The target is a DUF2690 domain-containing protein from Actinomycetes, and the sequence we use is: MKKALPIIAAAVAGLLAPGVAHAETPPGCASAQQIGSTAYVKMGGQTAASVKQFAGCGTNWGYVFVWADWAAKYDLFHVTAAVTTDDGTNHGKVIGRVDQREVWSKATATIASCTRALGVVSLGEDGWSAYSSRRC

The binder is a nanobody, which starts as: EVQLLESGGGEVQPGGSLRLSCAASGFTFSKSPMSWYRQAPGKQREWVSVIFVDGDTFYAESVKGRFTISRDNAKNTLYLQMSSLRAEDTAVYYCAKDDFSDPYFSLYWGQGTLVTVKP

Here is the predicted structure of the unmutated complex.
């Protein structure tokens, strides 16, 4: 059965419009701002999610946001956000709850390093990833 | 299923060169960062180098300027060109990738290939 209608609450929530308030502020650091370019998690020819890196309050975060039209088609996915340093180490990993569309990594003490945000969307046995641009 | 098969190891004199290869299958090679690790006898496995999908490369300080990572996406093959080899480079070398389907990001890595730099 396809998940064609998140209409219920979503439609009403769309009206109750927290939508303008977008939620691109990491927990505990209202001053954080995106650094670098947004990357996109691709599943074949479709875009599943945006991946962004934020910096502020002396820390970095990875941020992943699953696109609404992708989430309307696919169910039971997981999203992972992390900050990756040049040695490939993934810091501050957070795995979202099932079908959670917006995931922030933990704050990472990597502001003095060159970093990228890593975003992963997992569905069944498959996973797709993207890295935001490298920033120092 | 992901398979990584390293080759090209052997014995070499100090100052010599070797080129390691890693044949990869079971995943979309061109969309995965790839890494080399090594493990010397009695030591922990250590990171050597990484190549990202955008072509950026990075190296451990101990090998910078002597080793070059590269990839051939048409052949699904990762390479490590090693030059100016030293005794401390003696190790089993592994290619590796993250398993993004595992929420804990475990690594896939192969059996490894032994590089021995004679004293």
């Amino acid at each position: 059965m396809k998940k064609a209608l998140p209409i219920i609450a979503a439609a009403v929530a769309g009206l109750l419009a927290p939508g303008v308030a977008h939620a691109e502020t990491p927990p505990g650091c209202a001053s954080a701002q995106q650094i670098g370019s947004t990357a996109y998690v691709k599943m074949g020819g479709q875009t599943a999610a945006s991946v962004k890196q934020f910096a502020g309050c002396g820390t970095n975060w990875g941020y992943v946001f699953v696109w609404a039209d992708w989430a309307a088609k696919y169910d039971l996915f997981h999203v992972t956000a992390a900050v990756t340093t040049d040695d490939g180490t993934n810091h501050g990993k957070v795995i979202g709850r099932v079908d959670q569309r917006e995931v922030w990594s933990k704050a990472t003490a990597t502001i003095a390093s060159c970093t990228r945000a890593l975003g992963v969307v997992s569905l069944g046995e498959d996973g797709w990833s993207a890295y935001s641009s490298r920033r120092c | 299923e992901v398979q990584l098969l390293e080759s090209g190891g052997g014995e070499v004199q100090p100052g010599g060169s070797l080129r390691l290869s890693c044949a990869a299958s079971g995943f979309t090679f061109s969309k995965s960062p790839m890494s080399w690790y090594r493990q010397a006898p009695g030591k922990q496995r250590e990171w050597v180098s990484v190549i990202f999908v955008d072509g950026d490369t990075f190296y451990a300080e101990s090998v910078k300027g002597r080793f070059t990572i590269s990839r051939d996406n048409a052949k699904n093959t990762l390479y490590l060109q090693m030059s100016s080899l030293r005794a401390e480079d003696t190790a089993v070398y592994y290619c590796a990738k993250d398993d993004f389907s595992d929420p804990y990001f475990s690594l896939y890595w192969g059996q490894g290939t032994l590089v021995t730099v004679k004293p």

The site lies across several of the target's strands and neighboring loops. The strands offer hydrophobic and aromatic side chains, L118, V120 and Y131, alongside polar T84, N90 and S129 and charged R116. The loops add D86, D87, K93, I95 and R134. We number each chain sequentially, without an antibody numbering scheme. Every structure and every shift in binding here is computed, not measured. Each candidate is made from the best design so far, which we call the template, and compared with it.

We begin with V53H in the binder's CDR2. The starting design has no reliable placement on the target, so we cannot say what the valine touches. The replacement is predicted to stabilize the complex, and it enters the template. H53 rests against target Y131, which suggests that a flat ring suits the tyrosine better than a short, branched side chain does.

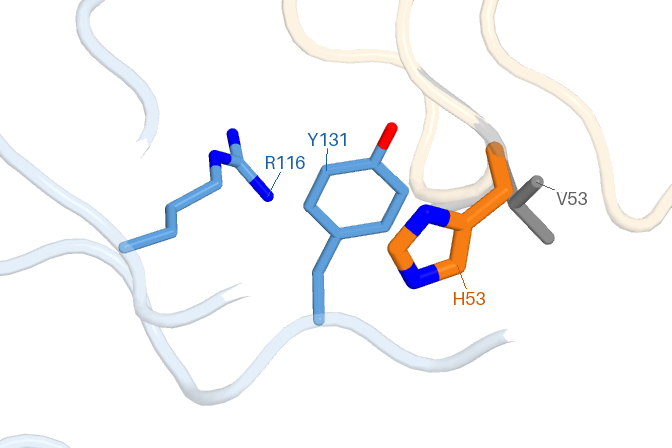
V53H is shown with target R116 and Y131, with the old side chain in gray, the new one in orange and target residues in blue. Dashes in these pictures mark polar contacts in a single prediction; only those that persist from model to model count as bonds in the text.

Next comes D102T+Y104N in CDR3. D102 has no lasting contact, while Y104 lies against target I95 and hydrogen-bonds through its backbone to target K93. The pair is computed to be favorable, so we keep both. T102 also lacks a steady partner here, and N104 retains the backbone bond but loses I95. These contacts do not explain the gain, and neither replacement can take the credit alone.

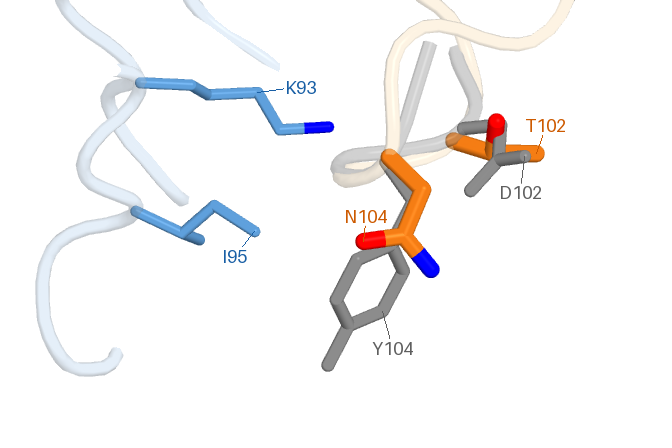
D102T+Y104N appears with target K93 and I95.

Now consider F52L+D98Y. In CDR2, F52 sits against target T84, R116 and Y131, and in CDR3, D98 hydrogen-bonds to target N90. This candidate is predicted to diminish binding sharply, and the template stands. No dependable bound arrangement emerges. Losing the aromatic ring, disrupting the hydrogen bond, or both could be responsible.

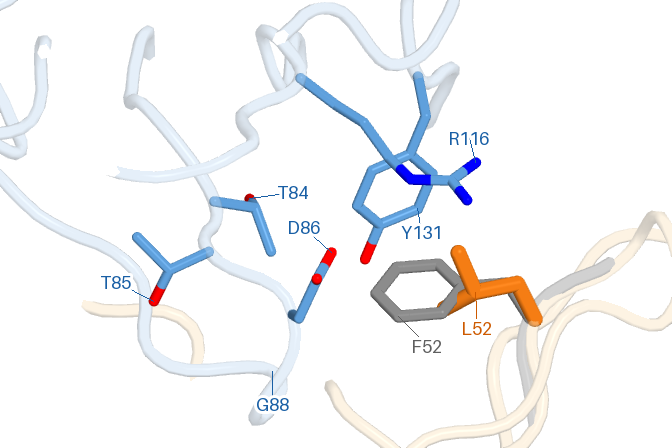
F52L is laid onto the template's pose, among target residues including T84, D86, R116 and Y131.

N104Q lengthens a CDR3 residue whose contact is the backbone bond to target K93. It is expected to reduce affinity, so asparagine stays. Q104 makes the same bond, leaving the difference unexplained by the contacts.

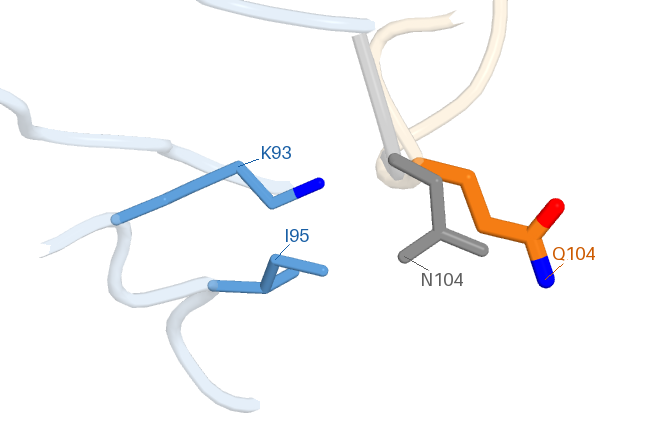
N104Q is drawn beside target K93 and I95.

With D54Q, we change a CDR2 aspartate that forms a salt bridge with target R116. The replacement is computed to be strongly unfavorable, and we set it aside. The binder's placement becomes uncertain, probably because a neutral amide cannot supply the negative charge that pairs with arginine.

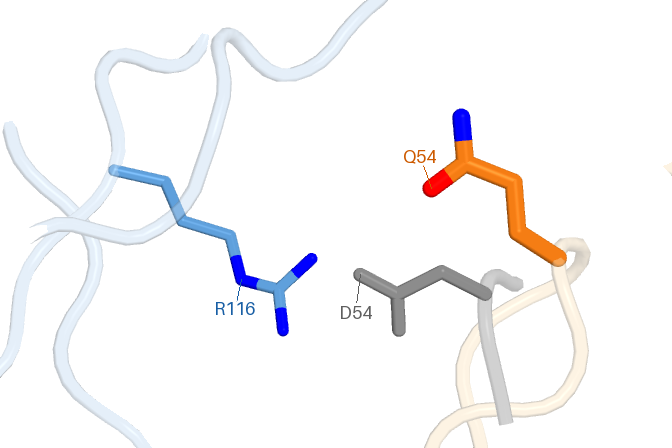
D54Q is shown with target R116.

Over in CDR1, P33L replaces a proline that leans on target Y131. It is predicted to boost binding, and leucine joins the template. L33 meets the same tyrosine. It may fit the ring more closely or free the loop from proline's backbone constraint, though the contacts alone do not tell us.

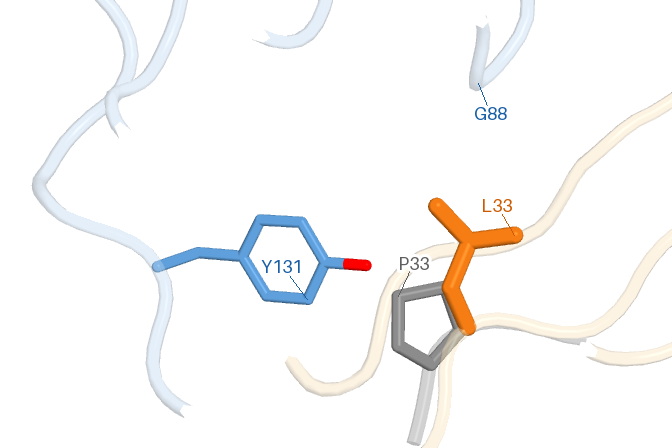
P33L appears with target G88 and Y131.

D54K returns us to the CDR2 aspartate and its salt bridge with target R116. This candidate is predicted to destabilize the complex severely, so D54 remains. We get no trustworthy pose. Lysine would put a positive charge beside the arginine, but neutral glutamine also fares badly, so the simplest inference is that the missing negative charge matters in both cases.

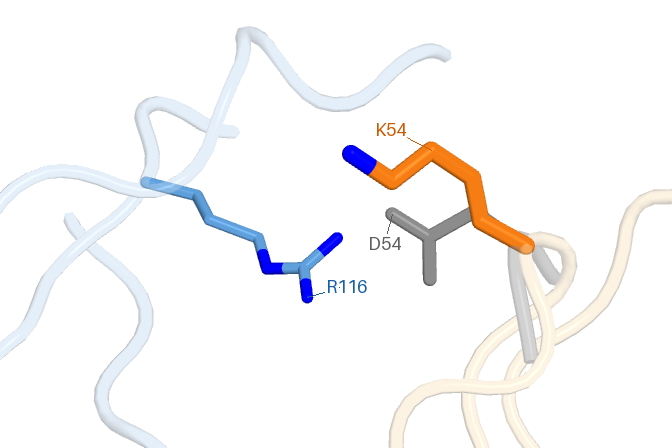
D54K is overlaid on the template's pose beside target R116.

In CDR3, F100D exchanges a phenylalanine that nestles against target L118, V120 and S129. It is expected to reduce affinity greatly, and the template is unchanged. The binder can no longer be placed with confidence. This largely hydrophobic patch probably favors a broad nonpolar ring, and offers aspartate little in return for shedding its water.

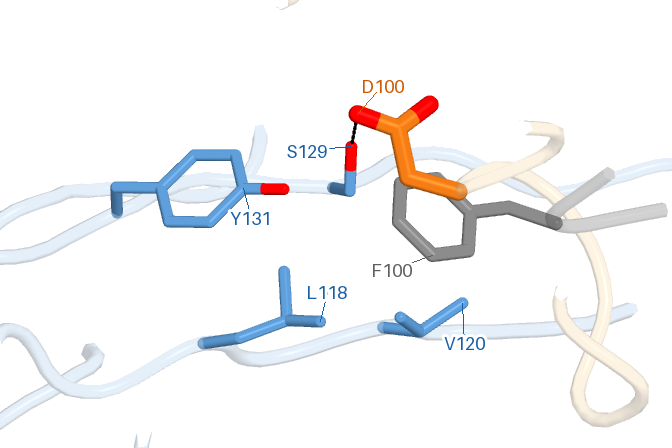
F100D is drawn with target L118, V120, S129 and Y131.

L33M+F58R spans two loops. L33 in CDR1 contacts target Y131, and F58 in CDR2 lies against target D86 and R134. Together the replacements are computed to be highly unfavorable, and neither is kept. There is no reliable complex to inspect. An arginine near target R134 could be repelled, but we cannot separate that from the effect of methionine.

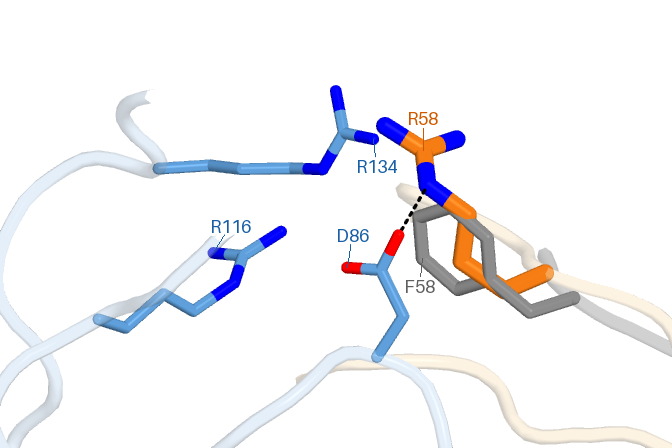
F58R is shown with target D86, R116 and R134.

S32N alters a CDR1 serine with no consistent target contact. The replacement is expected to enhance affinity, and we carry it forward. N32 only grazes target S129. Elsewhere, binder F105 gains contact with target N90, while binder F52 loses its contact with target Y131. The benefit may therefore come from a resettling of the interface more than from the asparagine's own contact.

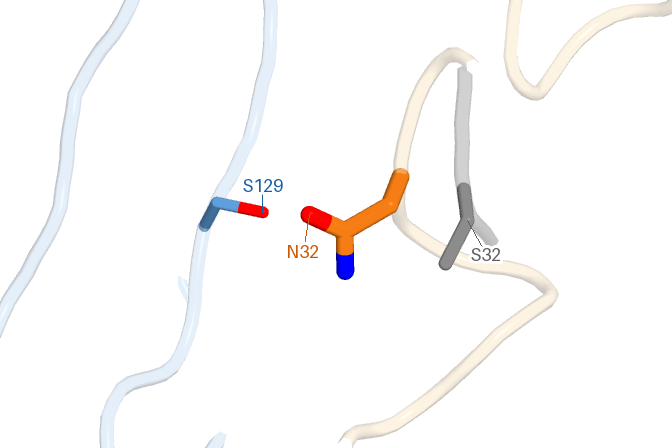
S32N appears beside target S129.

Back in CDR2, H53M replaces the histidine resting on target Y131. This is predicted to diminish binding, so histidine stays. M53 still lies against the tyrosine, so contact alone seems insufficient. With both valine and methionine behind histidine, its ring shape or polarity may be what suits this spot.

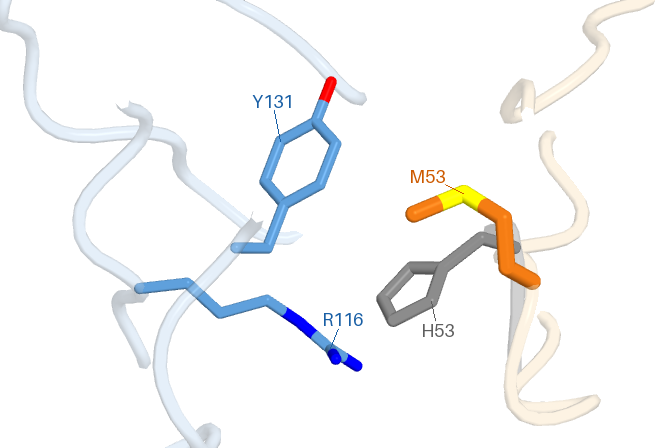
H53M is drawn with target R116 and Y131.

Now take F52L+S106D. In the current template, F52 contacts target T84, D86 and R116, while S106 in CDR3 has no steady partner. The pair is predicted to destabilize the complex greatly, and we keep neither. The bound arrangement is unresolved. Both candidates containing F52L fare badly, which points toward the loss of phenylalanine, although each carries a second replacement.

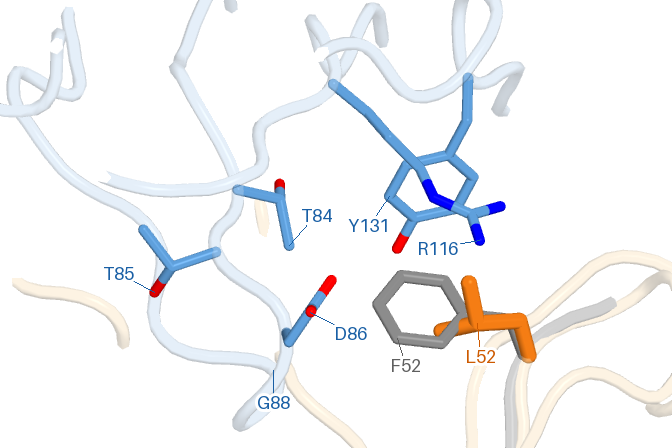
F52L is superimposed on the template's pose, with target residues including T84, D86, R116 and Y131.

L33F+D98T changes the CDR1 leucine against target Y131 and the CDR3 aspartate bonded to target N90. It is expected to reduce affinity steeply, and the template holds. No convincing placement is found. Phenylalanine may be too bulky, or threonine may fail to maintain the hydrogen bond, but the pair cannot tell us which.

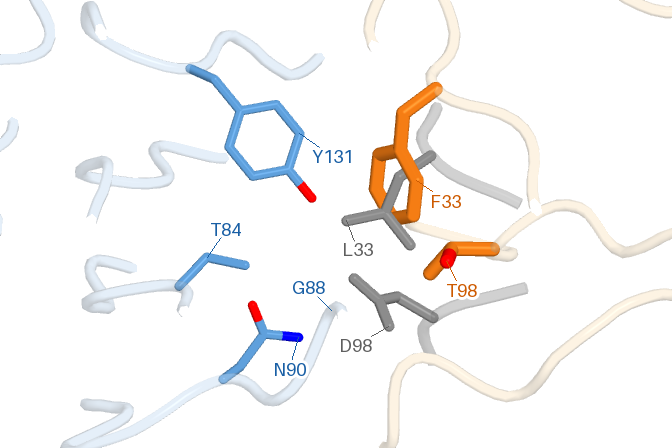
L33F+D98T is shown with target T84, G88, N90 and Y131.

H53V+P103D restores valine where histidine meets target Y131, and replaces a CDR3 proline that brushes target K93 and I95. The combination is computed to be unfavorable and is not adopted. V53 only skims Y131, binder F52 regains contact with that tyrosine, and D103 touches its neighbors as lightly as proline does. Poorer packing at position 53 would agree with our first candidate, although P103D may contribute.

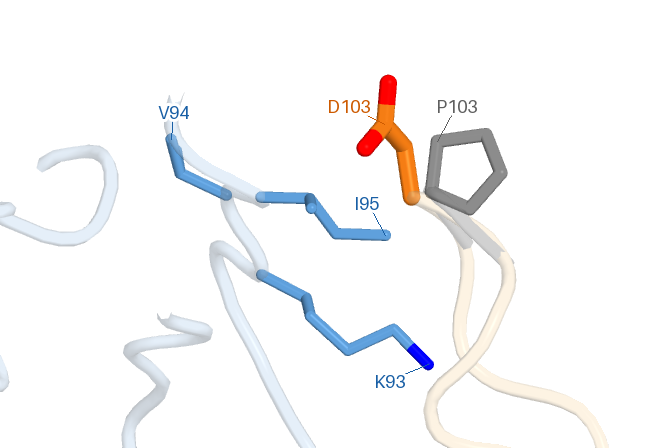
P103D appears with target K93, V94 and I95.

F52H puts a different ring in place of the CDR2 phenylalanine that contacts target T84, D86 and R116. It is predicted to diminish binding drastically, so F52 stays. The binder has no well-defined position on the target. This single replacement isolates position 52, and suggests that a smaller, more polar ring cannot stand in for phenylalanine's broad hydrophobic face.

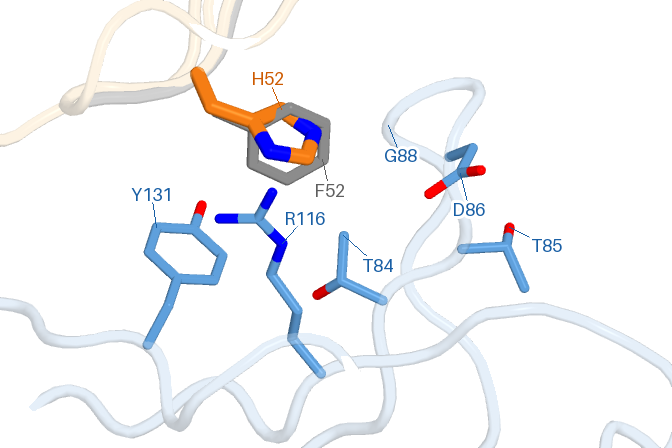
F52H is laid onto the template's pose, near target residues including T84, D86, R116 and Y131.

The best design of the series carries S32N+P33L+V53H+D102T+Y104N, and is predicted to bind far better than the start. Its sequence is: EVQLLESGGGEVQPGGSLRLSCAASGFTFSKNLMSWYRQAPGKQREWVSVIFHDGDTFYAESVKGRFTISRDNAKNTLYLQMSSLRAEDTAVYYCAKDDFSTPNFSLYWGQGTLVTVKP

Its interface is modelled with confidence. Alongside the contacts we have followed, binder D56 forms another salt bridge with target R116. Binder V50 and framework W47 rest against target D87, with W47 also hydrogen-bonding to that residue's backbone. Binder F105 covers target G88, T89 and N90. The binder's backbone bonds to target S129 at K31, and to target K93 at D99, T102 and N104.

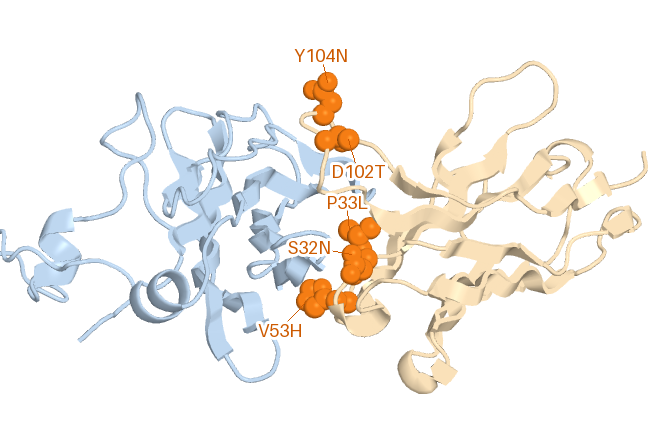
The whole final complex is shown with the target in pale blue, the binder in pale orange and the side chains that differ from the start as orange spheres.

So what does this target want from a binder? Most clearly, the predictions favor phenylalanine at binder position 52 against target T84, D86 and R116, a negative charge at 54 facing target R116, and a large hydrophobic side chain at 100 over target L118 and V120. Around target Y131, they prefer leucine at 33 and histidine at 53. They also favor asparagine at 32 and 104, for less evident reasons. Keeping binder F58 and D98 looks prudent, although each is changed only alongside another residue. The things to avoid, by these predictions, are neutralizing or reversing the charge at 54, putting an acid on the hydrophobic patch at 100, and trading the ring at 52 for something smaller or more polar.